Nanobody design against an Asp23/Gls24 family envelope stress response protein

A site made of both helix and loop poses a mixed chemical problem: a binder has to cover oily side chains while leaving nearby charges and backbone groups with partners or with access to water. The target here, an Asp23/Gls24 family envelope stress response protein from Bacillota, offers such a surface, with isoleucines and a methionine lying among lysines and serines. All structures and binding effects described are computed rather than measured, and may be mistaken.

Target sequence: MLNKNKFKNGSVKISNDIVNKIAGTSALEVEGVSALIGTMGEKITNPKKGVMKATEVEIGRDYVIVSINLVLDSESKIPETTKSVQNKVKSDIENMTGLSVSQVNINVVGIDYN

Starting nanobody: QVQLVESGGGLVQAGDSLRLSCAASGRTSSVATMAWFRQAPGKEREFVAAIILMFGDTYYADSVRGRFTISKDNAKNTVNLRMNSLKSEDTAIYYCAAGLKIPLYEEVEESDFDYWGQGTQVTVSS

Co-folded model of the target and the binder:
Amino acid sequence: MLNKNKFKNGSVKISNDIVNKIAGTSALEVEGVSALIGTMGEKITNPKKGVMKATEVEIGRDYVIVSINLVLDSESKIPETTKSVQNKVKSDIENMTGLSVSQVNINVVGIDYN
Amino acid sequence: QVQLVESGGGLVQAGDSLRLSCAASGRTSSVATMAWFRQAPGKEREFVAAIILMFGDTYYADSVRGRFTISKDNAKNTVNLRMNSLKSEDTAIYYCAAGLKIPLYEEVEESDFDYWGQGTQVTVSS
Repeated sequence: MLNKNKFKNGSVKISNDIVNKIAGTSALEVEGVSALIGTMGEKITNPKKGVMKATEVEIGRDYVIVSINLVLDSESKIPETTKSVQNKVKSDIENMTGLSVSQVNINVVGIDYN
Repeated sequence: QVQLVESGGGLVQAGDSLRLSCAASGRTSSVATMAWFRQAPGKEREFVAAIILMFGDTYYADSVRGRFTISKDNAKNTVNLRMNSLKSEDTAIYYCAAGLKIPLYEEVEESDFDYWGQGTQVTVSS
């Protein structure tokens, strides 16, 4: 008989990794988002590389809190784009994992004037 | 709305390798996770391997880790299970499963999956 408790108890870091990947990928898909700034200051523009380090995620029993640093393009309306990121990140995490997202904290740390 | 068809089963000798394939059709764009389960006679169906389709992350039961490899082929819309160093204990019906959500942990349960194939028999003789 396989040890079911082993599977349940071994997963917390992997859940953070998956939630980080969803959050970063979702944020970059929103129109007006030019880049993310990773936790080590790295600029992230490719959803297939480095997005795992693009967000900070806290997962508790009944909650998920996501924090994201954004660079927006110069044509973006900051309040609307920020709200769109919050909504998409929350929706994608909840739909793909079933976790409950309590907060998506957005910091606009730059504007890309290209 | 997703249909899964397994292939590649058969009779092999202990120590041999075998490759199972699972072809998915229908509304496959909504599928987040695919997995293999197996059921030996008189036993409960047990998890074997899973892959998260968007990111490629893989998970394995302890009994097969290091011997089995799950992979995806996006061009063919298939998921494969390469089984190396087969043992008589691997004899079972192998089922492909598809789920709409990513499991939160490495634990992958039957209830995580929404669609199931009919199964393919793998028999390993000594």

Residues are numbered sequentially along each chain, not by an antibody scheme. In the starting model, the binder's CDR2 loop meets target Ile14, Ile18, Lys21, Ile22 and Met96. Its CDR3 loop reaches from target Ser11, Ile14, Ser15 and Ile18 across to the helix end around Met96.

Trial 1 changes binder Val108 to Gln, and the result is predicted to bind better than the starting design. Neither side chain at this CDR3 position keeps a contact with the target, so the contacts do not explain the gain. This design becomes the current lead.

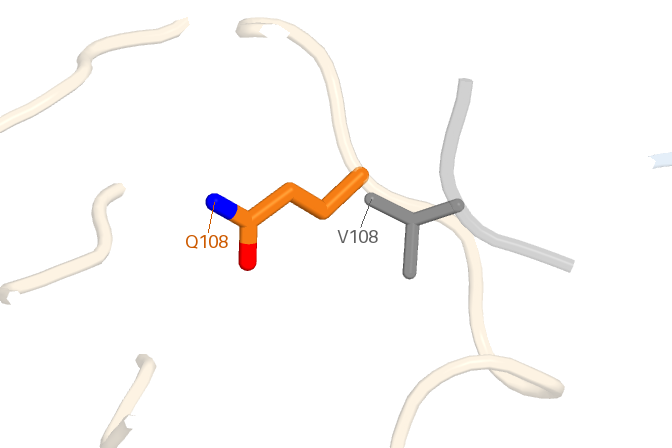
Binder Val108 to Gln, with no target residue near enough to draw; close-ups show the old side chain in gray, the new in orange and target residues in blue. The close-ups each come from a single predicted structure, whose polar contacts are dashed; only those that persist from model to model count as bonds in the text.

Trial 2, binder Tyr105 to Phe, leaves predicted binding about the same. The CDR3 tyrosine rests against target Lys6, whereas phenylalanine lies against Ser11 and Lys13 in the same loop region. The hydroxyl therefore seems dispensable when the ring remains. The current lead keeps tyrosine.

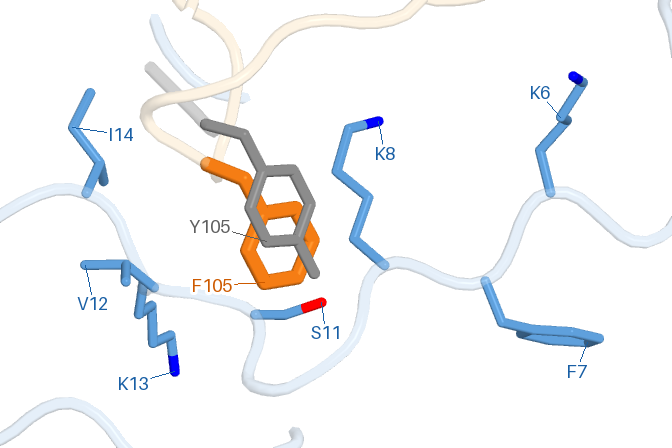
Binder Tyr105 to Phe, near target Lys6, Ser11 and Lys13.

Trial 3 combines binder Ile102 to Met with Glu109 to Asp, and is predicted to bind far better. Isoleucine touches target Ile18, while methionine reaches Ile18, Ile22 and Met96 and keeps the backbone hydrogen bond to Met96. Its longer, flexible chain plausibly fits this oily helical patch more fully. Binder Pro103 also gains contact with target Ile14, and binder Leu104 pairs its backbone with that of target Ser15, although binder Ile52 leaves Ile18. Position 109 has no lasting contact before or after, but neither replacement is tested alone. Both carry forward.

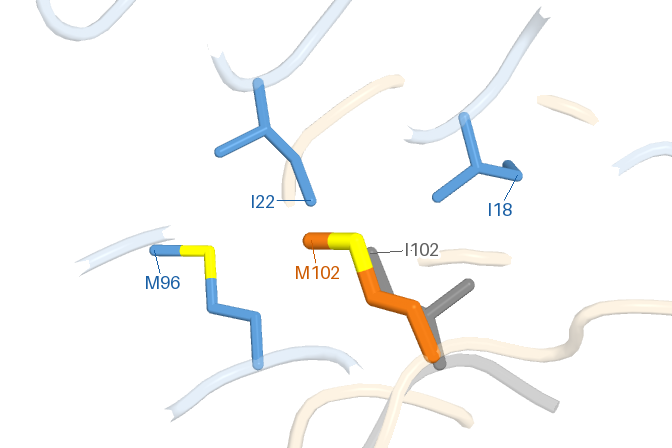
Binder Ile102 to Met, with target Ile18, Ile22 and Met96.

In trial 4, binder Tyr59 to Trp and Pro103 to Phe give a design predicted to bind far worse. Both original residues lie against target Ile14. Tryptophan meets Ile18 instead, and phenylalanine only grazes Ile14. The binder shifts, losing backbone hydrogen bonds to target Val12 and Ile14. The larger rings may crowd this spot, though their effects cannot be separated. Neither is kept.

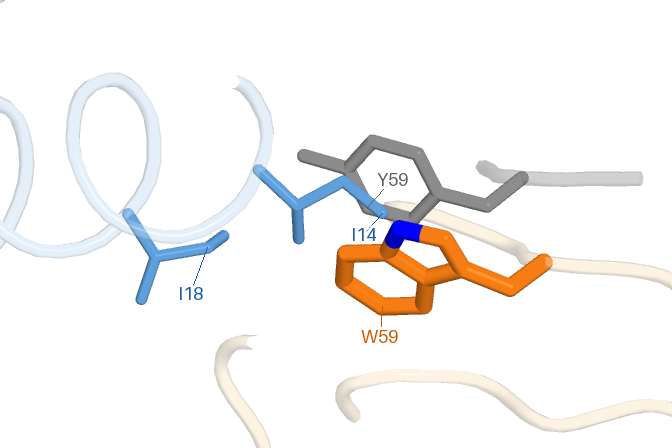
Binder Tyr59 to Trp, with target Ile14 and Ile18.

Trial 5 changes binder Glu107 to Trp, with no clear effect on predicted binding. Either residue hydrogen bonds to target Ser11 through its own backbone, which may be why such different side chains are tolerated. The current lead stands.

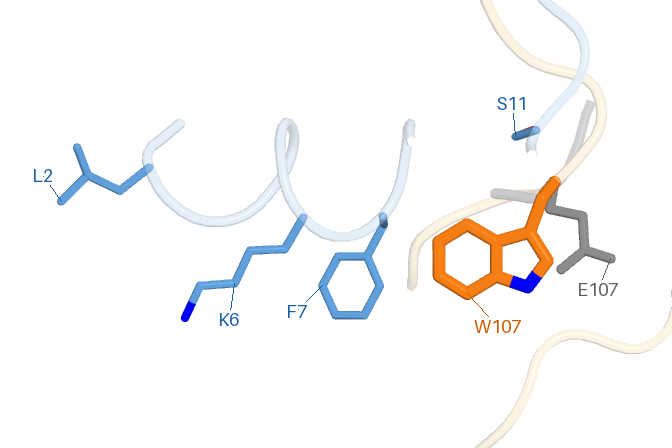
Binder Glu107 to Trp, near target Lys6, Phe7 and Ser11.

With binder Tyr59 to Asp, trial 6 is predicted to bind far worse. Tyrosine covers target Ile14, but the variant has no reliably placed complex from which to read new contacts. A short, charged side chain is probably a poor cover for isoleucine. Tyrosine stays.

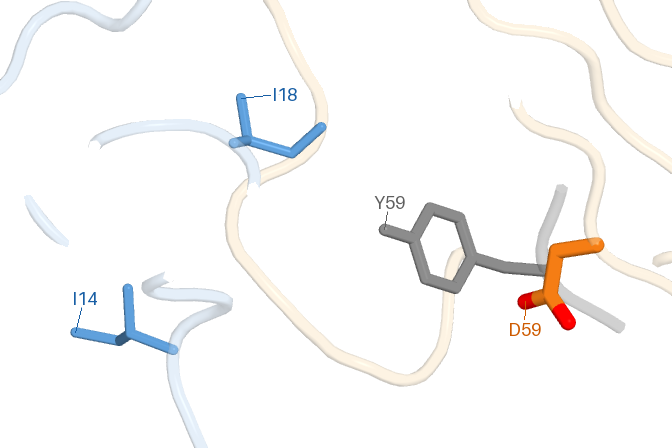
Binder Tyr59 to Asp, with target Ile14 and Ile18.

Trial 7 pairs binder Phe55 to Asp with Pro103 to Ile, and predicted binding is again far worse. In the current lead, the phenylalanine lies on target Lys21 and Ile22, and the proline on Ile14. The variant's position on the target is too uncertain to describe. Loss of the aromatic surface, loss of proline's backbone restraint, or both could be responsible. The pair is dropped.

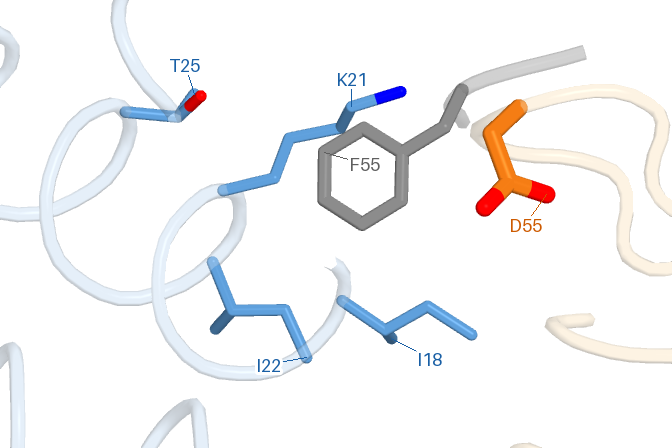
Binder Phe55 to Asp, with target Ile18, Lys21, Ile22 and Thr25.

Binder Tyr105 to Leu, in trial 8, is predicted to bind far worse. Tyrosine here spans target Ser11 and Lys13, while leucine reaches only Ser11. The binder moves, giving up backbone pairing with target Val12 and Ser15 and the contact between its Pro103 and target Ile14. Since phenylalanine is tolerated in an earlier lead, a flat ring may brace this loop in a way that a branched chain cannot. Leucine is not kept.

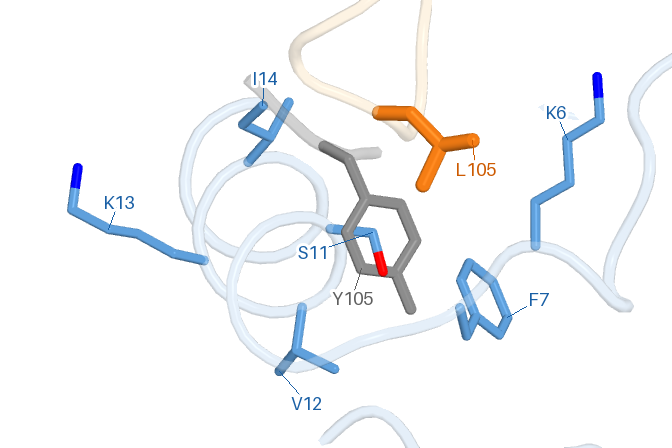
Binder Tyr105 to Leu, near target Ser11, Val12, Lys13 and Ile14.

Trial 9 changes binder Lys101 to Leu and returns Met102 to Ile, and the design is predicted to bind far worse. Lysine hydrogen bonds to the backbone of target Asn95 and touches Met96 and Thr97, whereas leucine keeps only Thr97. Isoleucine retains target Ile18 and the backbone bond to Met96, but loses the packing against Ile22 and Met96. Neighboring CDR3 contacts loosen too. This fits a need for reach at both positions without showing which matters more. The current lead is unchanged.

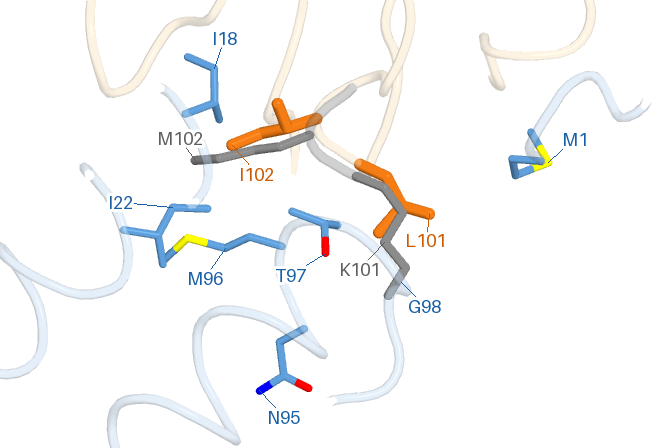
Binder Lys101 to Leu and Met102 to Ile, with target Ile18, Ile22, Asn95, Met96 and Thr97.

In trial 10, binder Ala32 to Leu is predicted to bind better. The CDR1 alanine makes no lasting contact, while leucine reaches target Met96, probably sheltering more of its nonpolar side chain from water. Nearby, binder Met102 exchanges contact with target Ile22 for Thr97. Leu32 joins the current lead.

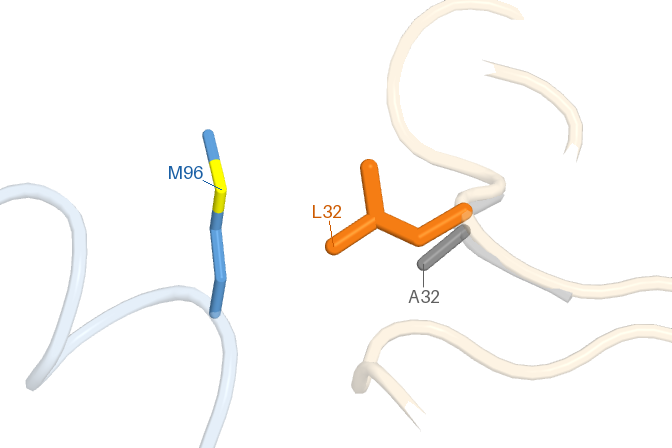
Binder Ala32 to Leu, with target Met96.

Trial 11 makes the binder replacements Leu32 to Lys and Glu106 to Gln, which together are predicted to bind worse. Lysine still touches target Met96, and glutamine keeps both the packing and the backbone bond with Val12. The only contact lost is between binder Met102 and target Thr97. A charge beside Met96 may be costly, but removing the charge at 106 could also contribute. Neither carries forward.

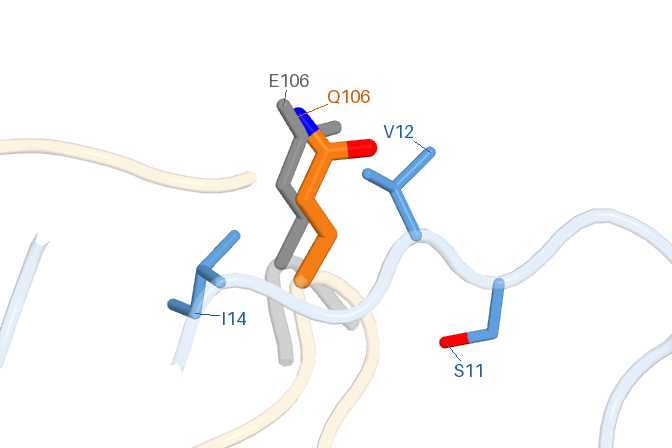
Binder Glu106 to Gln, with target Ser11, Val12 and Ile14.

Trial 12, binder Tyr105 to Gln, is also predicted to bind worse. Tyrosine now lies against target Phe7, Ser11 and Lys13, whereas glutamine merely brushes Ser11 and Ile14. Target Ile14 also loses its contact with binder Pro103 and its backbone bond with binder Leu104. This again suggests that a ring supports the surrounding loop, and tyrosine remains.

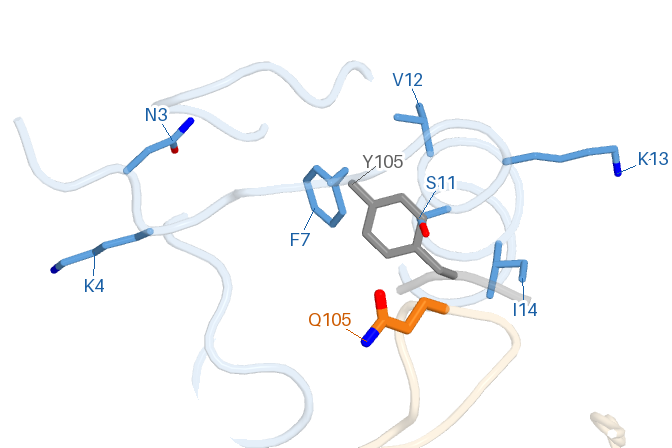
Binder Tyr105 to Gln, near target Phe7, Ser11, Lys13 and Ile14.

Trial 13 changes binder Leu104 to Ile, and predicted binding is far worse. Both isomers touch target Thr97 and Leu99 and bond to the Ser15 backbone, but isoleucine loses the backbone bond to Ile14 and the packing against Ser15. Binder Tyr59 and Pro103 also come away from target Ile14. Isoleucine branches closer to the main chain, which may hinder the close approach of the two backbones. Leucine stays.

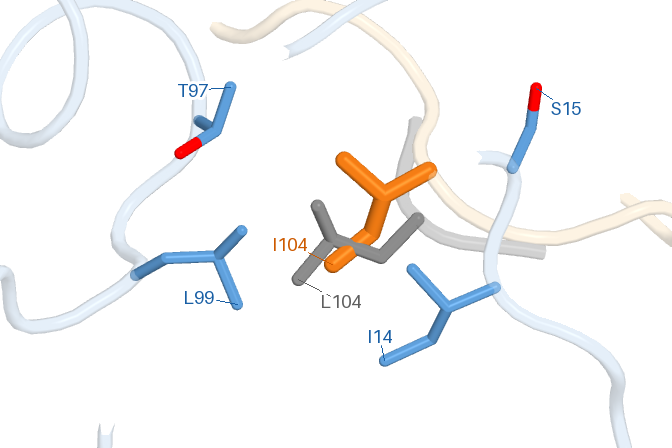
Binder Leu104 to Ile, with target Ile14, Ser15, Thr97 and Leu99.

With binder Lys101 to Arg, trial 14 is predicted to bind about as well as the current lead. Arginine lacks lysine's hydrogen bond to target Asn95, but keeps Met96 and adds Thr97. Either that bond contributes little or the added packing offsets its loss. Lysine is retained.

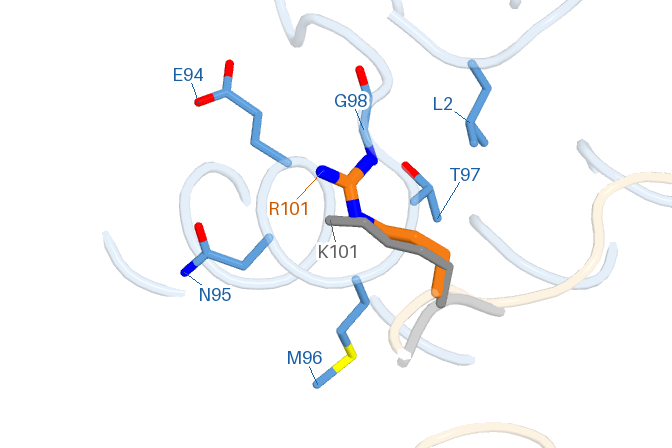
Binder Lys101 to Arg, near target Asn95, Met96 and Thr97.

Trial 15, binder Phe55 to Tyr, makes little difference to predicted binding. Both rings lie against target Lys21, Ile22 and Lys48. Tyrosine adds hydrogen bonds to Thr25 and to the backbone of Lys21 and Ile22, while binder Met54 loses touch with target Met96. The new bonds may only repay the cost of taking a hydroxyl out of water. The current lead keeps phenylalanine.

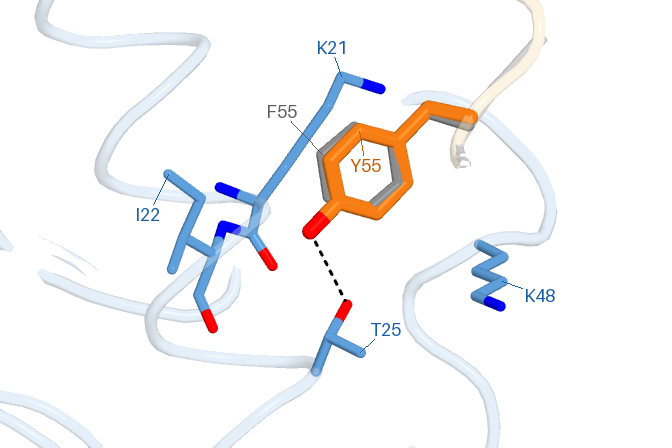
Binder Phe55 to Tyr, with target Lys21, Ile22, Thr25 and Lys48.

Trial 16 combines binder Pro103 to Val with Glu106 to Met, and is predicted to bind far worse. Proline touches target Ile14 and glutamate pairs its backbone with Val12, but neither new residue holds a contact. The binder shifts, gaining contacts on target Ile18 while its Tyr59 packing and Leu104 backbone bond at Ile14 disappear. Either replacement might disturb the loop shape that aligns the chains, and both are discarded.

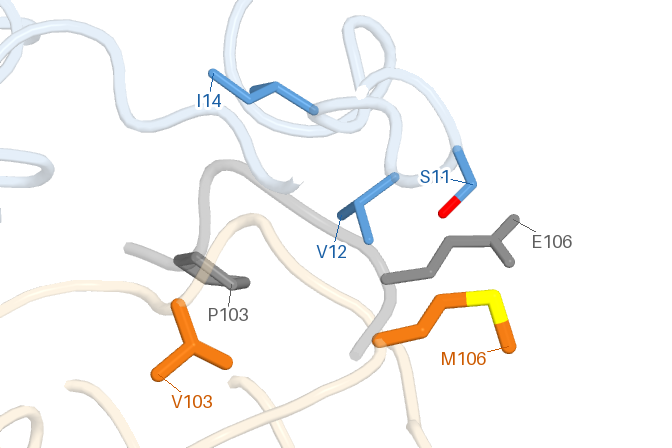
Binder Pro103 to Val and Glu106 to Met, with target Ser11, Val12 and Ile14.

The best design overall comes from trial 10 and is predicted to bind far better than the start, with a confidently modelled interface. It carries Ala32 to Leu, Ile102 to Met, Val108 to Gln and Glu109 to Asp. In this model, binder Asp109 touches target Phe7.

Final nanobody: QVQLVESGGGLVQAGDSLRLSCAASGRTSSVLTMAWFRQAPGKEREFVAAIILMFGDTYYADSVRGRFTISKDNAKNTVNLRMNSLKSEDTAIYYCAAGLKMPLYEEQDESDFDYWGQGTQVTVSS

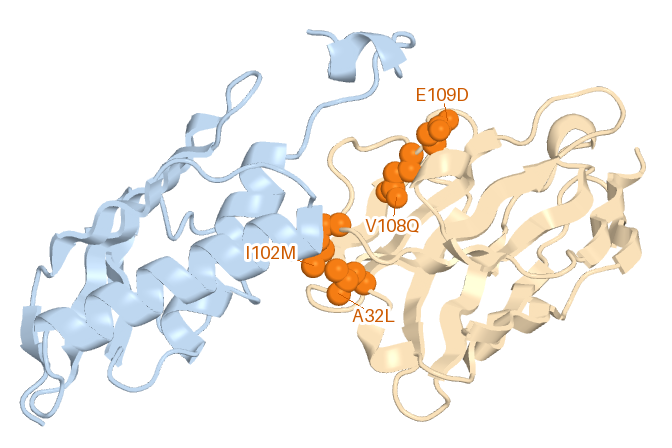
The whole final complex, with the target in pale blue, the binder in pale orange and side chains that differ from the start as orange spheres.

The predictions favor a binder whose CDR3 backbone runs closely along target Ser11 to Ser15, hydrogen bonding through binder positions 104, 106 and 107. That arrangement fares best with leucine at 104 and an aromatic ring at 105. Proline at 103 is worth keeping, although it is only ever replaced alongside another residue. Around target Ile18 and Met96, the predictions favor nonpolar side chains with enough reach: leucine at binder position 32 and, probably, methionine at 102. In CDR2, they favor binder Tyr59 over target Ile14, and phenylalanine or tyrosine at 55 against target Lys21 and Ile22, beside the untested salt bridge from binder Asp57 to Lys21. Binder position 101 accepts lysine or arginine, and 107 accepts glutamate or tryptophan.

The binder replacements to avoid, as predicted, are isoleucine at 104, leucine or glutamine at 105 and aspartate at 59. Paired replacements also cast suspicion on a charge at 32 or 55 and on larger rings beside target Ile14. Extra hydrogen bonds alone need not improve predicted binding, and every variant that loses backbone pairing with target Val12, Ile14 or Ser15 is predicted to bind worse.